How does an antibody grip a surface where oily side chains sit right beside charged ones? The site here, on a bacterial hydrogenase formation chaperone of the HypC/HybG/HupF family, mixes leucine, methionine and phenylalanine with glutamate and polar amides. A binder has to cover the greasy groups without burying the polar ones unpaired.

The target sequence: MCMAIPSQIRSIDGVNATVECFGVSRVVNLMLLPEPAAVGDYVIVQAGGFAMEKLEPADALEALDYFARVLVEP

The starting antibody Fv: VH: QVQLVQSGSELKKPGASVRISCKASGYTFTDYIMNWVRQAPGQGLEWMGWILVDTGKPTYAQAFTGRFVFSLDTSVNTAYLQINSLEAGDTAVYYCARFDDEGIPAFAYWGQGTLVTVSS VL: QSALTQPPSASGSPGQSVTISCTGTSSDVGGLDYVSWYQQHPGSAPKLIIYEVSKRPSGVPDRFSGSKSGNTASLTVSGLQAEDEADYYCSSVAYGGVFVFGGGTKLTVL

A model of the two together, with the target as the first chain:
């Protein structure tokens, strides 16, 4: 099972979005995303800063909960 | 250095299936998507779609929804293209291709190509 | 009809410049800056020579240059050499990650 860390869209400006992952913000490009994105959506970001997939909220929160546990404890 | 090494040429009859492999080396396989591109004999290039290597989720170009299946085996850094119910029109060279190191959507790295010939 | 339009052939003499056009729409070439150019010699895979309209990958000579205006991108090969004889393809990407290629241009060095 492949588990990538989701980022949440906080704002959108054209093809660009500001996303947040565990308190860290970055700008990503939405142009390769196959479906429309909105603020609050969770996305998987690949090398080069392109969002490639939108996750269902339940799947994203499950992944974030998993990574919060493994990143806090060695 | 990044390398994409594809499986050898195939000669098939209509109705058969074929699976082309693309073995990646020289980079972290799960960091980049893998694209597939077709070139029929004497014709131009045609983008078939991609597969997200970290999730395994494929995206197909409209013309390639159906008989074409992308898959992975991350334990051997290999992407696959399977073509089912082969038709004469599937005769082509098939390439795997990856975006550049910065992830810009341009095909910086290509496999050597795999010729599939479909002949009755 | 989503294919990009290129002239089927172009030619020039050694040392001259040749420009190859690639015409798309406002939703791909005109609207976004992700135009690429590929060189393909017979029997070989394509090689990326221009990306993001005008940028060259490492190892590509500066005699290859790219530009665009409106819905048309251009590849210029200056100081033409015999090894430049090849097929040239443009590509663009539109919203939703849909890639399109041009039909290709056979460049002949006379």
């Amino acid at each position: 099972m492949c588990m990538a860390i989701p980022s949440q869209i906080r704002s959108i400006d054209g093809v660009n979005a500001t996303v947040e992952c565990f308190g860290v913000s970055r700008v990503v490009n939405l142009m390769l995303l196959p479906e429309p994105a909105a603020v609050g959506d969770y996305v998987i970001v690949q090398a080069g800063g392109f969002a490639m997939e939108k996750l269902e909220p339940a799947d994203a929160l499950e992944a974030l909960d998993y990574f919060a546990r493994v990143l806090v404890e060695p | 250095q990044v390398q994409l090494v594809q499986s050898g040429s195939e000669l098939k009859k209509p109705g058969a299936s074929v699976r082309i492999s693309c073995k990646a080396s020289g980079y972290t396989f799960t960091d980049y998507i893998m694209n597939w591109v077709r070139q029929a004999p004497g014709q131009g290039l045609e983008w078939m779609g991609w597969i997200l290597v970290d999730t395994g989720k494929p995206t197909y170009a409209q013309a390639f929804t159906g008989r074409f299946v992308f898959s992975l085996d991350t334990s051997v850094n290999t992407a696959y293209l399977q073509i089912n119910s082969l038709e004469a029109g599937d005769t082509a060279v098939y390439y795997c291709a990856r975006f550049d190191d910065e992830g810009i959507p341009a095909f910086a790295y290509w496999g050597q190509g795999t010729l599939v010939t479909v002949s009755s | 009809q989503s294919a990009l339009t290129q002239p089927p052939s172009a030619s020039g003499s050694p040392g001259q410049s040749v420009t190859i056009s690639c015409t798309g729409t406002s939703s791909d070439v005109g609207g976004l800056d992700y135009v690429s150019w590929y060189q393909q010699h017979p029997g070989s895979a394509p090689k990326l020579i221009i990306y993001e309209v005008s940028k060259r990958p490492s190892g590509v000579p500066d005699r290859f240059s790219g530009s665009k205006s409106g819905n048309t991108a251009s590849l210029t090969v200056s100081g033409l050499q015999a090894e430049d004889e090849a097929d040239y393809y443009c590509s663009s990407v539109a919203y939703g990650g849909v890639f399109v290629f041009g039909g290709g241009t056979k460049l002949t060095v006379l």

Nobody has measured binding here; every structure and outcome comes from a structure prediction model. HC and LC mark the antibody's heavy and light chains, each numbered sequentially, and residues without either label belong to the target. Each mutant is compared with the parent, the best design so far.

## HC W50 to valine

The first mutation is W to V at HC position 50, in CDR-H2, where the tryptophan packs against L32 and M52. The predicted consequence is much weaker binding. The model cannot place the mutant with confidence. Valine is hydrophobic too, but probably far too short to span both target side chains.

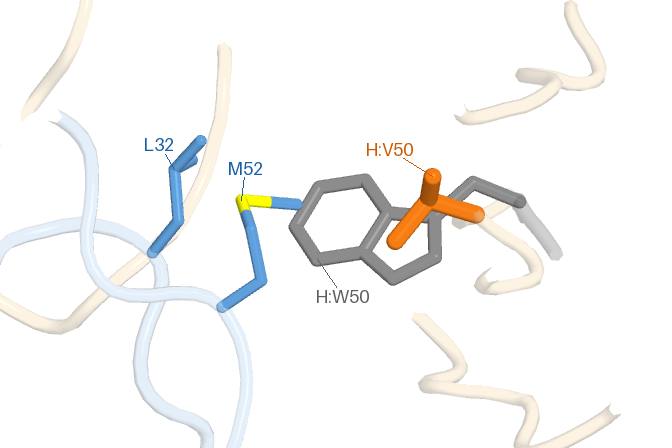
HC W to V at position 50 beside L32 and M52, with the old side chain gray, the new one orange and target residues blue. Each close-up shows one of several predicted models, with close polar atoms joined by dashes; the description keeps to bonds found in a majority of the models.

## HC W50 to phenylalanine

Next is W to F at HC position 50, again replacing the ring that rests on L32 and M52. The computed verdict is detrimental. No reliable pose emerges, though the drop is smaller than with valine. A flat aromatic face may do part of the job, while the full indole seems to fit better.

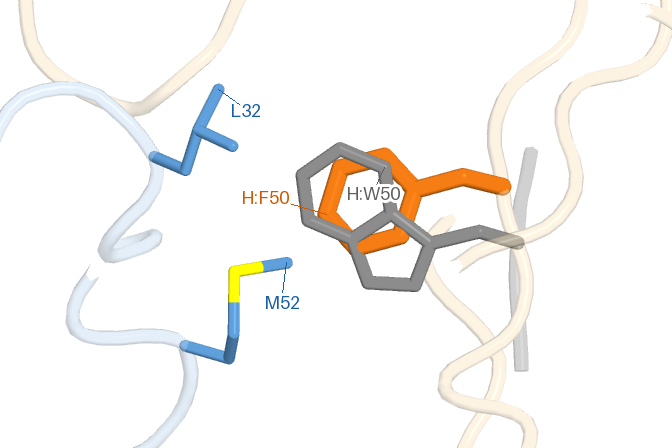
HC W to F at position 50, with L32 and M52.

## HC K57

This mutant has K to R at HC position 57, where the CDR-H2 lysine lies against E53. Predicted binding is on par with the parent's. Arginine keeps the packing and adds a salt bridge to E53, but one long cation seems about as useful as the other. Lysine stays.

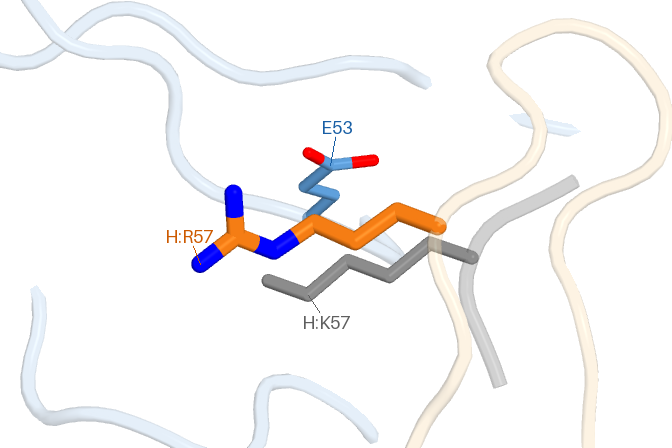
HC K to R at position 57, with E53.

## HC D54 and HC P105

Two mutations come together: D to R at HC position 54 and P to F at HC position 105. The aspartate hydrogen bonds to Q46, and the CDR-H3 proline packs on L32 and F50. The pair is predicted to weaken binding sharply, and leaves no trustworthy pose. Arginine could disrupt the hydrogen bond and phenylalanine could crowd a snug spot, but the blame cannot be divided.

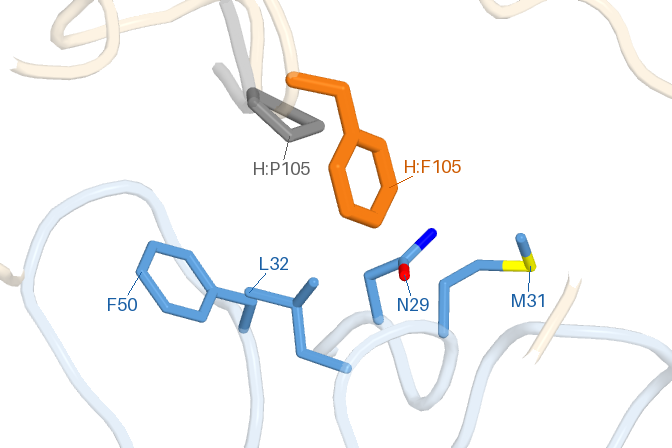
HC P to F at position 105, with N29, M31, L32 and F50.

## LC D33

The mutation is D to E at LC position 33, a CDR-L1 residue with no stable target contact. Its predicted consequence is stronger binding. Glutamate makes no stable contact either, although LC Y95 now packs on M31. The effect may be indirect, and the contacts do not really explain it. This mutant becomes the parent.

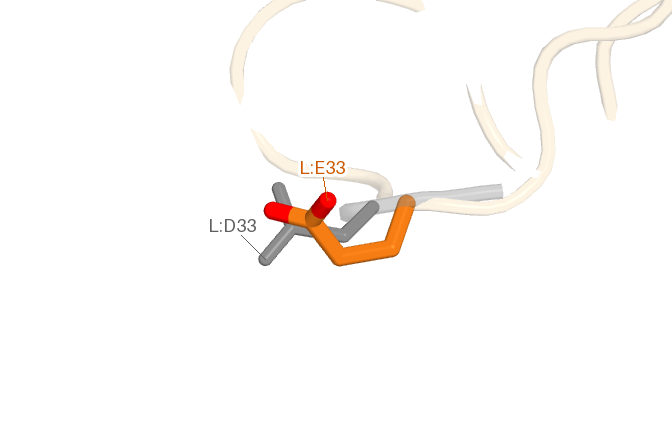
LC D to E at position 33, with no target residue near enough to draw.

## HC L52 and LC G96

Here L to I at HC position 52 joins G to N at LC position 96. The leucine packs on M52 and E53, while the CDR-L3 glycine makes a backbone hydrogen bond with M31. The computed verdict is strongly detrimental, with no dependable pose. Isoleucine branches closer to the backbone and may fit poorly, or asparagine may disturb its loop; neither is tested alone.

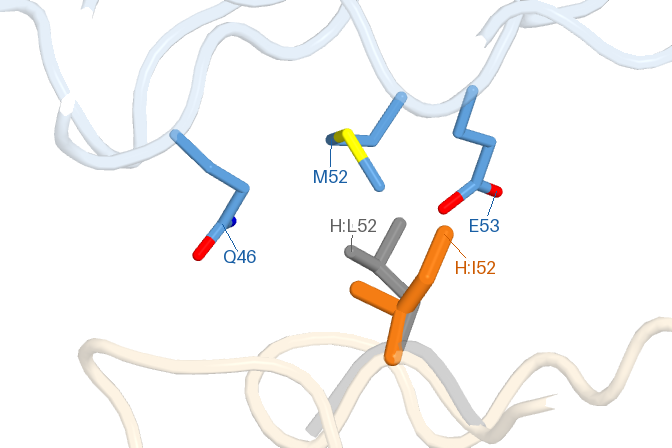
HC L to I at position 52, with Q46, M52 and E53.

## HC Y32

Y to N at HC position 32 replaces a CDR-H1 ring that packs on A47 in the current parent. Modelled binding is worse than the parent's. Asparagine finds no lasting contact, and L32 exchanges its contact with HC F99 for one with LC F99. The ring may help seat the antibody from the edge of the site.

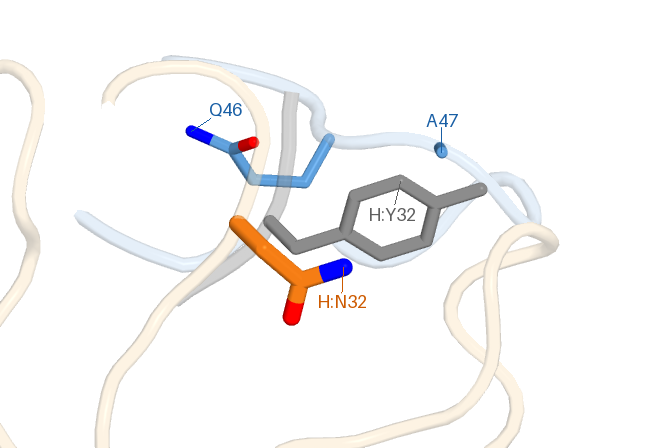
HC Y to N at position 32, with Q46 and A47.

## HC W50 to methionine

W to M at HC position 50 puts a flexible chain in place of the ring against L32 and M52. This is predicted to weaken binding greatly, and the model settles on no pose. Taken with valine and phenylalanine, it suggests that greasiness is not enough: the position seems to need a broad, rigid surface.

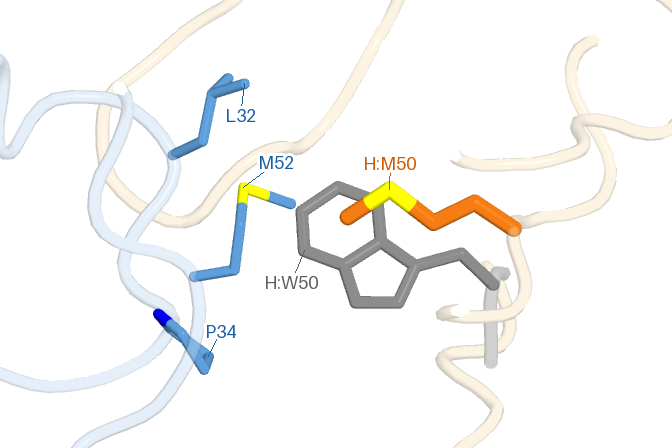
HC W to M at position 50, with L32, P34 and M52.

## HC I104

The mutation is I to T at HC position 104, where the CDR-H3 isoleucine only grazes F50. The predicted consequence is preserved binding. Threonine brushes F50 just as lightly, so the added polarity probably matters little at such a marginal contact. The parent keeps isoleucine.

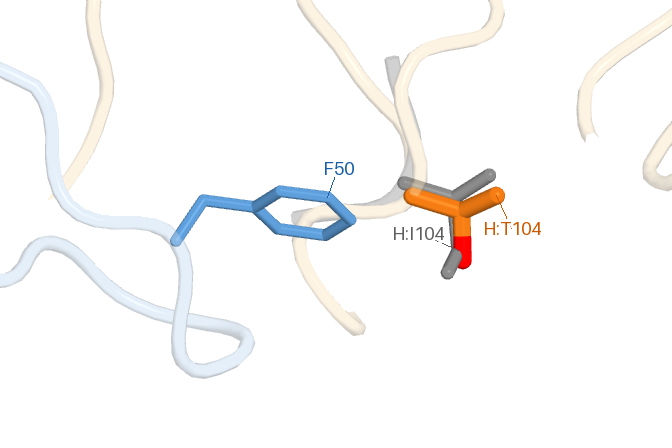
HC I to T at position 104, with F50.

## LC Y34

Y to N at LC position 34 replaces a CDR-L1 tyrosine that packs on M31 and F50. The computed verdict is heavily detrimental. The pose becomes uncertain, likely because a short polar amide cannot cover these hydrophobic side chains as the ring does.

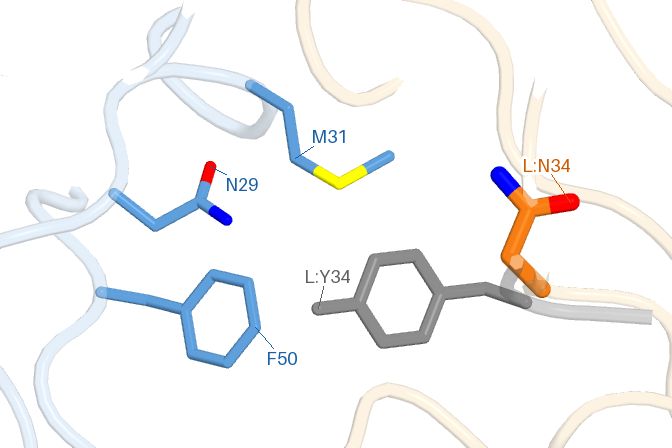
LC Y to N at position 34, with N29, M31 and F50.

## LC G97 to proline

Next comes G to P at LC position 97, in CDR-L3, where the glycine's backbone hydrogen bonds to that of M31. Predicted binding is worse than the parent's, and no convincing pose appears. Proline lacks a backbone NH and restricts the loop's shape, either of which could spoil that pairing.

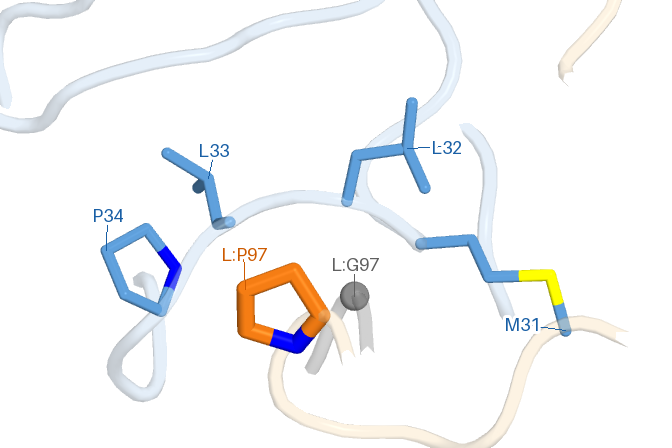
LC G to P at position 97, with M31, L32, L33 and P34.

## LC G97 to phenylalanine

G to F at LC position 97 changes the same backbone partner of M31. It is predicted to weaken binding severely, again without a reliable pose. Phenylalanine keeps the NH, so that group alone cannot explain both results. More likely, the close approach needs glycine's small size or conformational freedom.

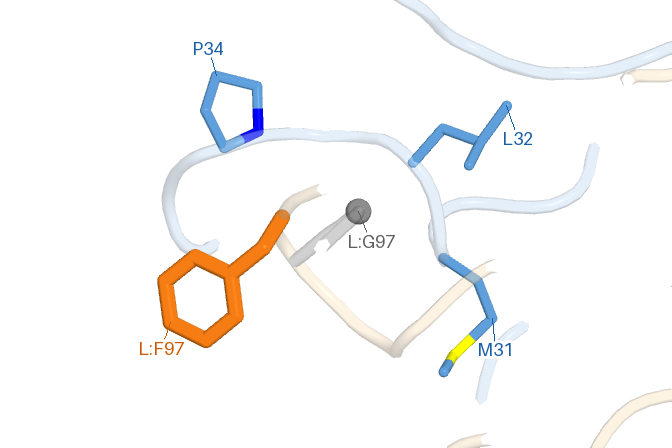
LC G to F at position 97, with M31, L32 and P34.

## HC T55

The mutation is T to R at HC position 55, where the CDR-H2 threonine packs on E53 and hydrogen bonds to it. The predicted consequence is stronger binding. Arginine keeps the packing and forms a salt bridge with E53. Unlike the swap at HC position 57, this adds a positive charge near the glutamate, which plausibly explains the gain. The mutant becomes the parent.

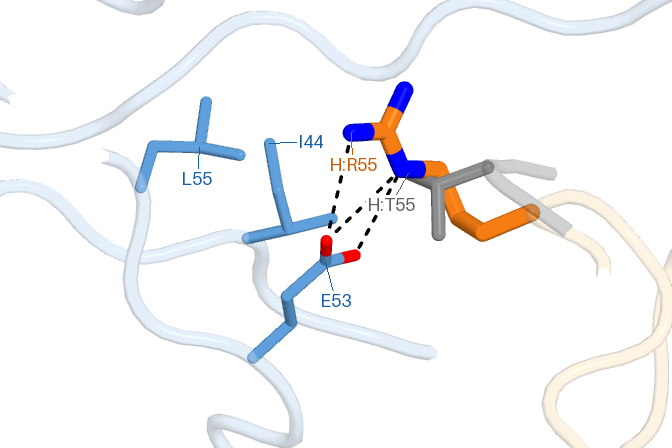
HC T to R at position 55, with I44, E53 and L55.

## LC Y95 and LC G96

This mutant combines Y to Q at LC position 95 with G to F at LC position 96. The tyrosine packs on V15 and M31, and the glycine pairs with the M31 backbone. The computed verdict is beneficial, and both mutations carry forward.

LC Q95 only skims M31, the backbone bond at LC position 96 is gone, and LC V93 loses contact with L32. However, LC F96 now lies against P34, E35 and P36. Proline rings make good partners for an aromatic face, so this packing may outweigh the losses, though neither mutation can be credited alone.

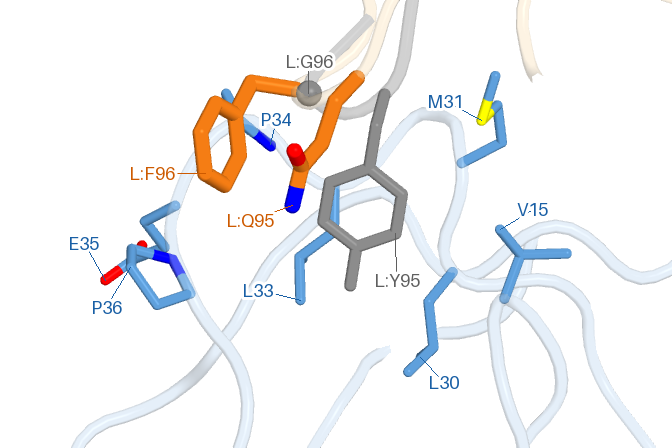
LC Y to Q at position 95 and G to F at position 96, with V15, L30, M31, L33, P34, E35 and P36.

## HC R55 and HC K57

R to H at HC position 55 accompanies K to Y at HC position 57. Both old residues pack on E53 and form salt bridges with it. Modelled binding is far worse than the parent's. HC H55 packs on A4 and I44 instead, while HC Y57 touches E53 without a salt bridge. Both replacements are largely neutral, so lost charge pairing is the likely cause, with each one's share unknown.

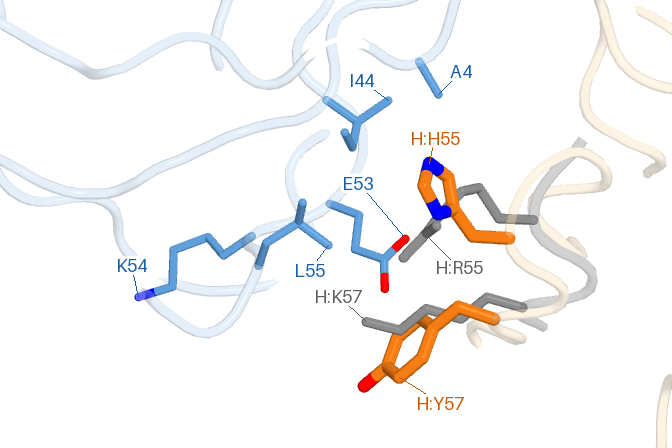
HC R to H at position 55 and K to Y at position 57, with A4, I44, E53, K54 and L55.

## What the target wants

The best design carries T to R at HC position 55, D to E at LC position 33, Y to Q at LC position 95 and G to F at LC position 96. It is predicted to bind far better than the start, with a confidently modelled interface.

Its sequence: VH: QVQLVQSGSELKKPGASVRISCKASGYTFTDYIMNWVRQAPGQGLEWMGWILVDRGKPTYAQAFTGRFVFSLDTSVNTAYLQINSLEAGDTAVYYCARFDDEGIPAFAYWGQGTLVTVSS VL: QSALTQPPSASGSPGQSVTISCTGTSSDVGGLEYVSWYQQHPGSAPKLIIYEVSKRPSGVPDRFSGSKSGNTASLTVSGLQAEDEADYYCSSVAQFGVFVFGGGTKLTVL

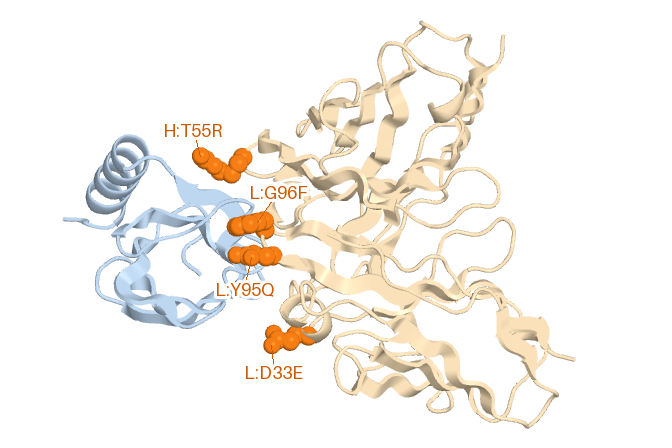
The final complex, with the target pale blue, the binder pale orange and side chains that differ from the start as orange spheres.

The predictions favor broad aromatic cover for the hydrophobic patch: tryptophan at HC position 50 against L32 and M52, and tyrosine at LC position 34 against F50, where it also hydrogen bonds to N29. They favor glycine at LC position 97 for pairing with the M31 backbone, and long cations at HC positions 55 and 57 for E53.

Around that core, they favor tyrosine at HC position 32, glutamate at LC position 33, and LC Q95 together with LC F96, whose ring covers the P34 to P36 loop. HC L52, HC D54 and HC P105 are prudent to keep, though each was changed only as part of a pair. The predictions argue against shrinking the key aromatics, crowding or stiffening LC position 97, and removing the positive charges around E53.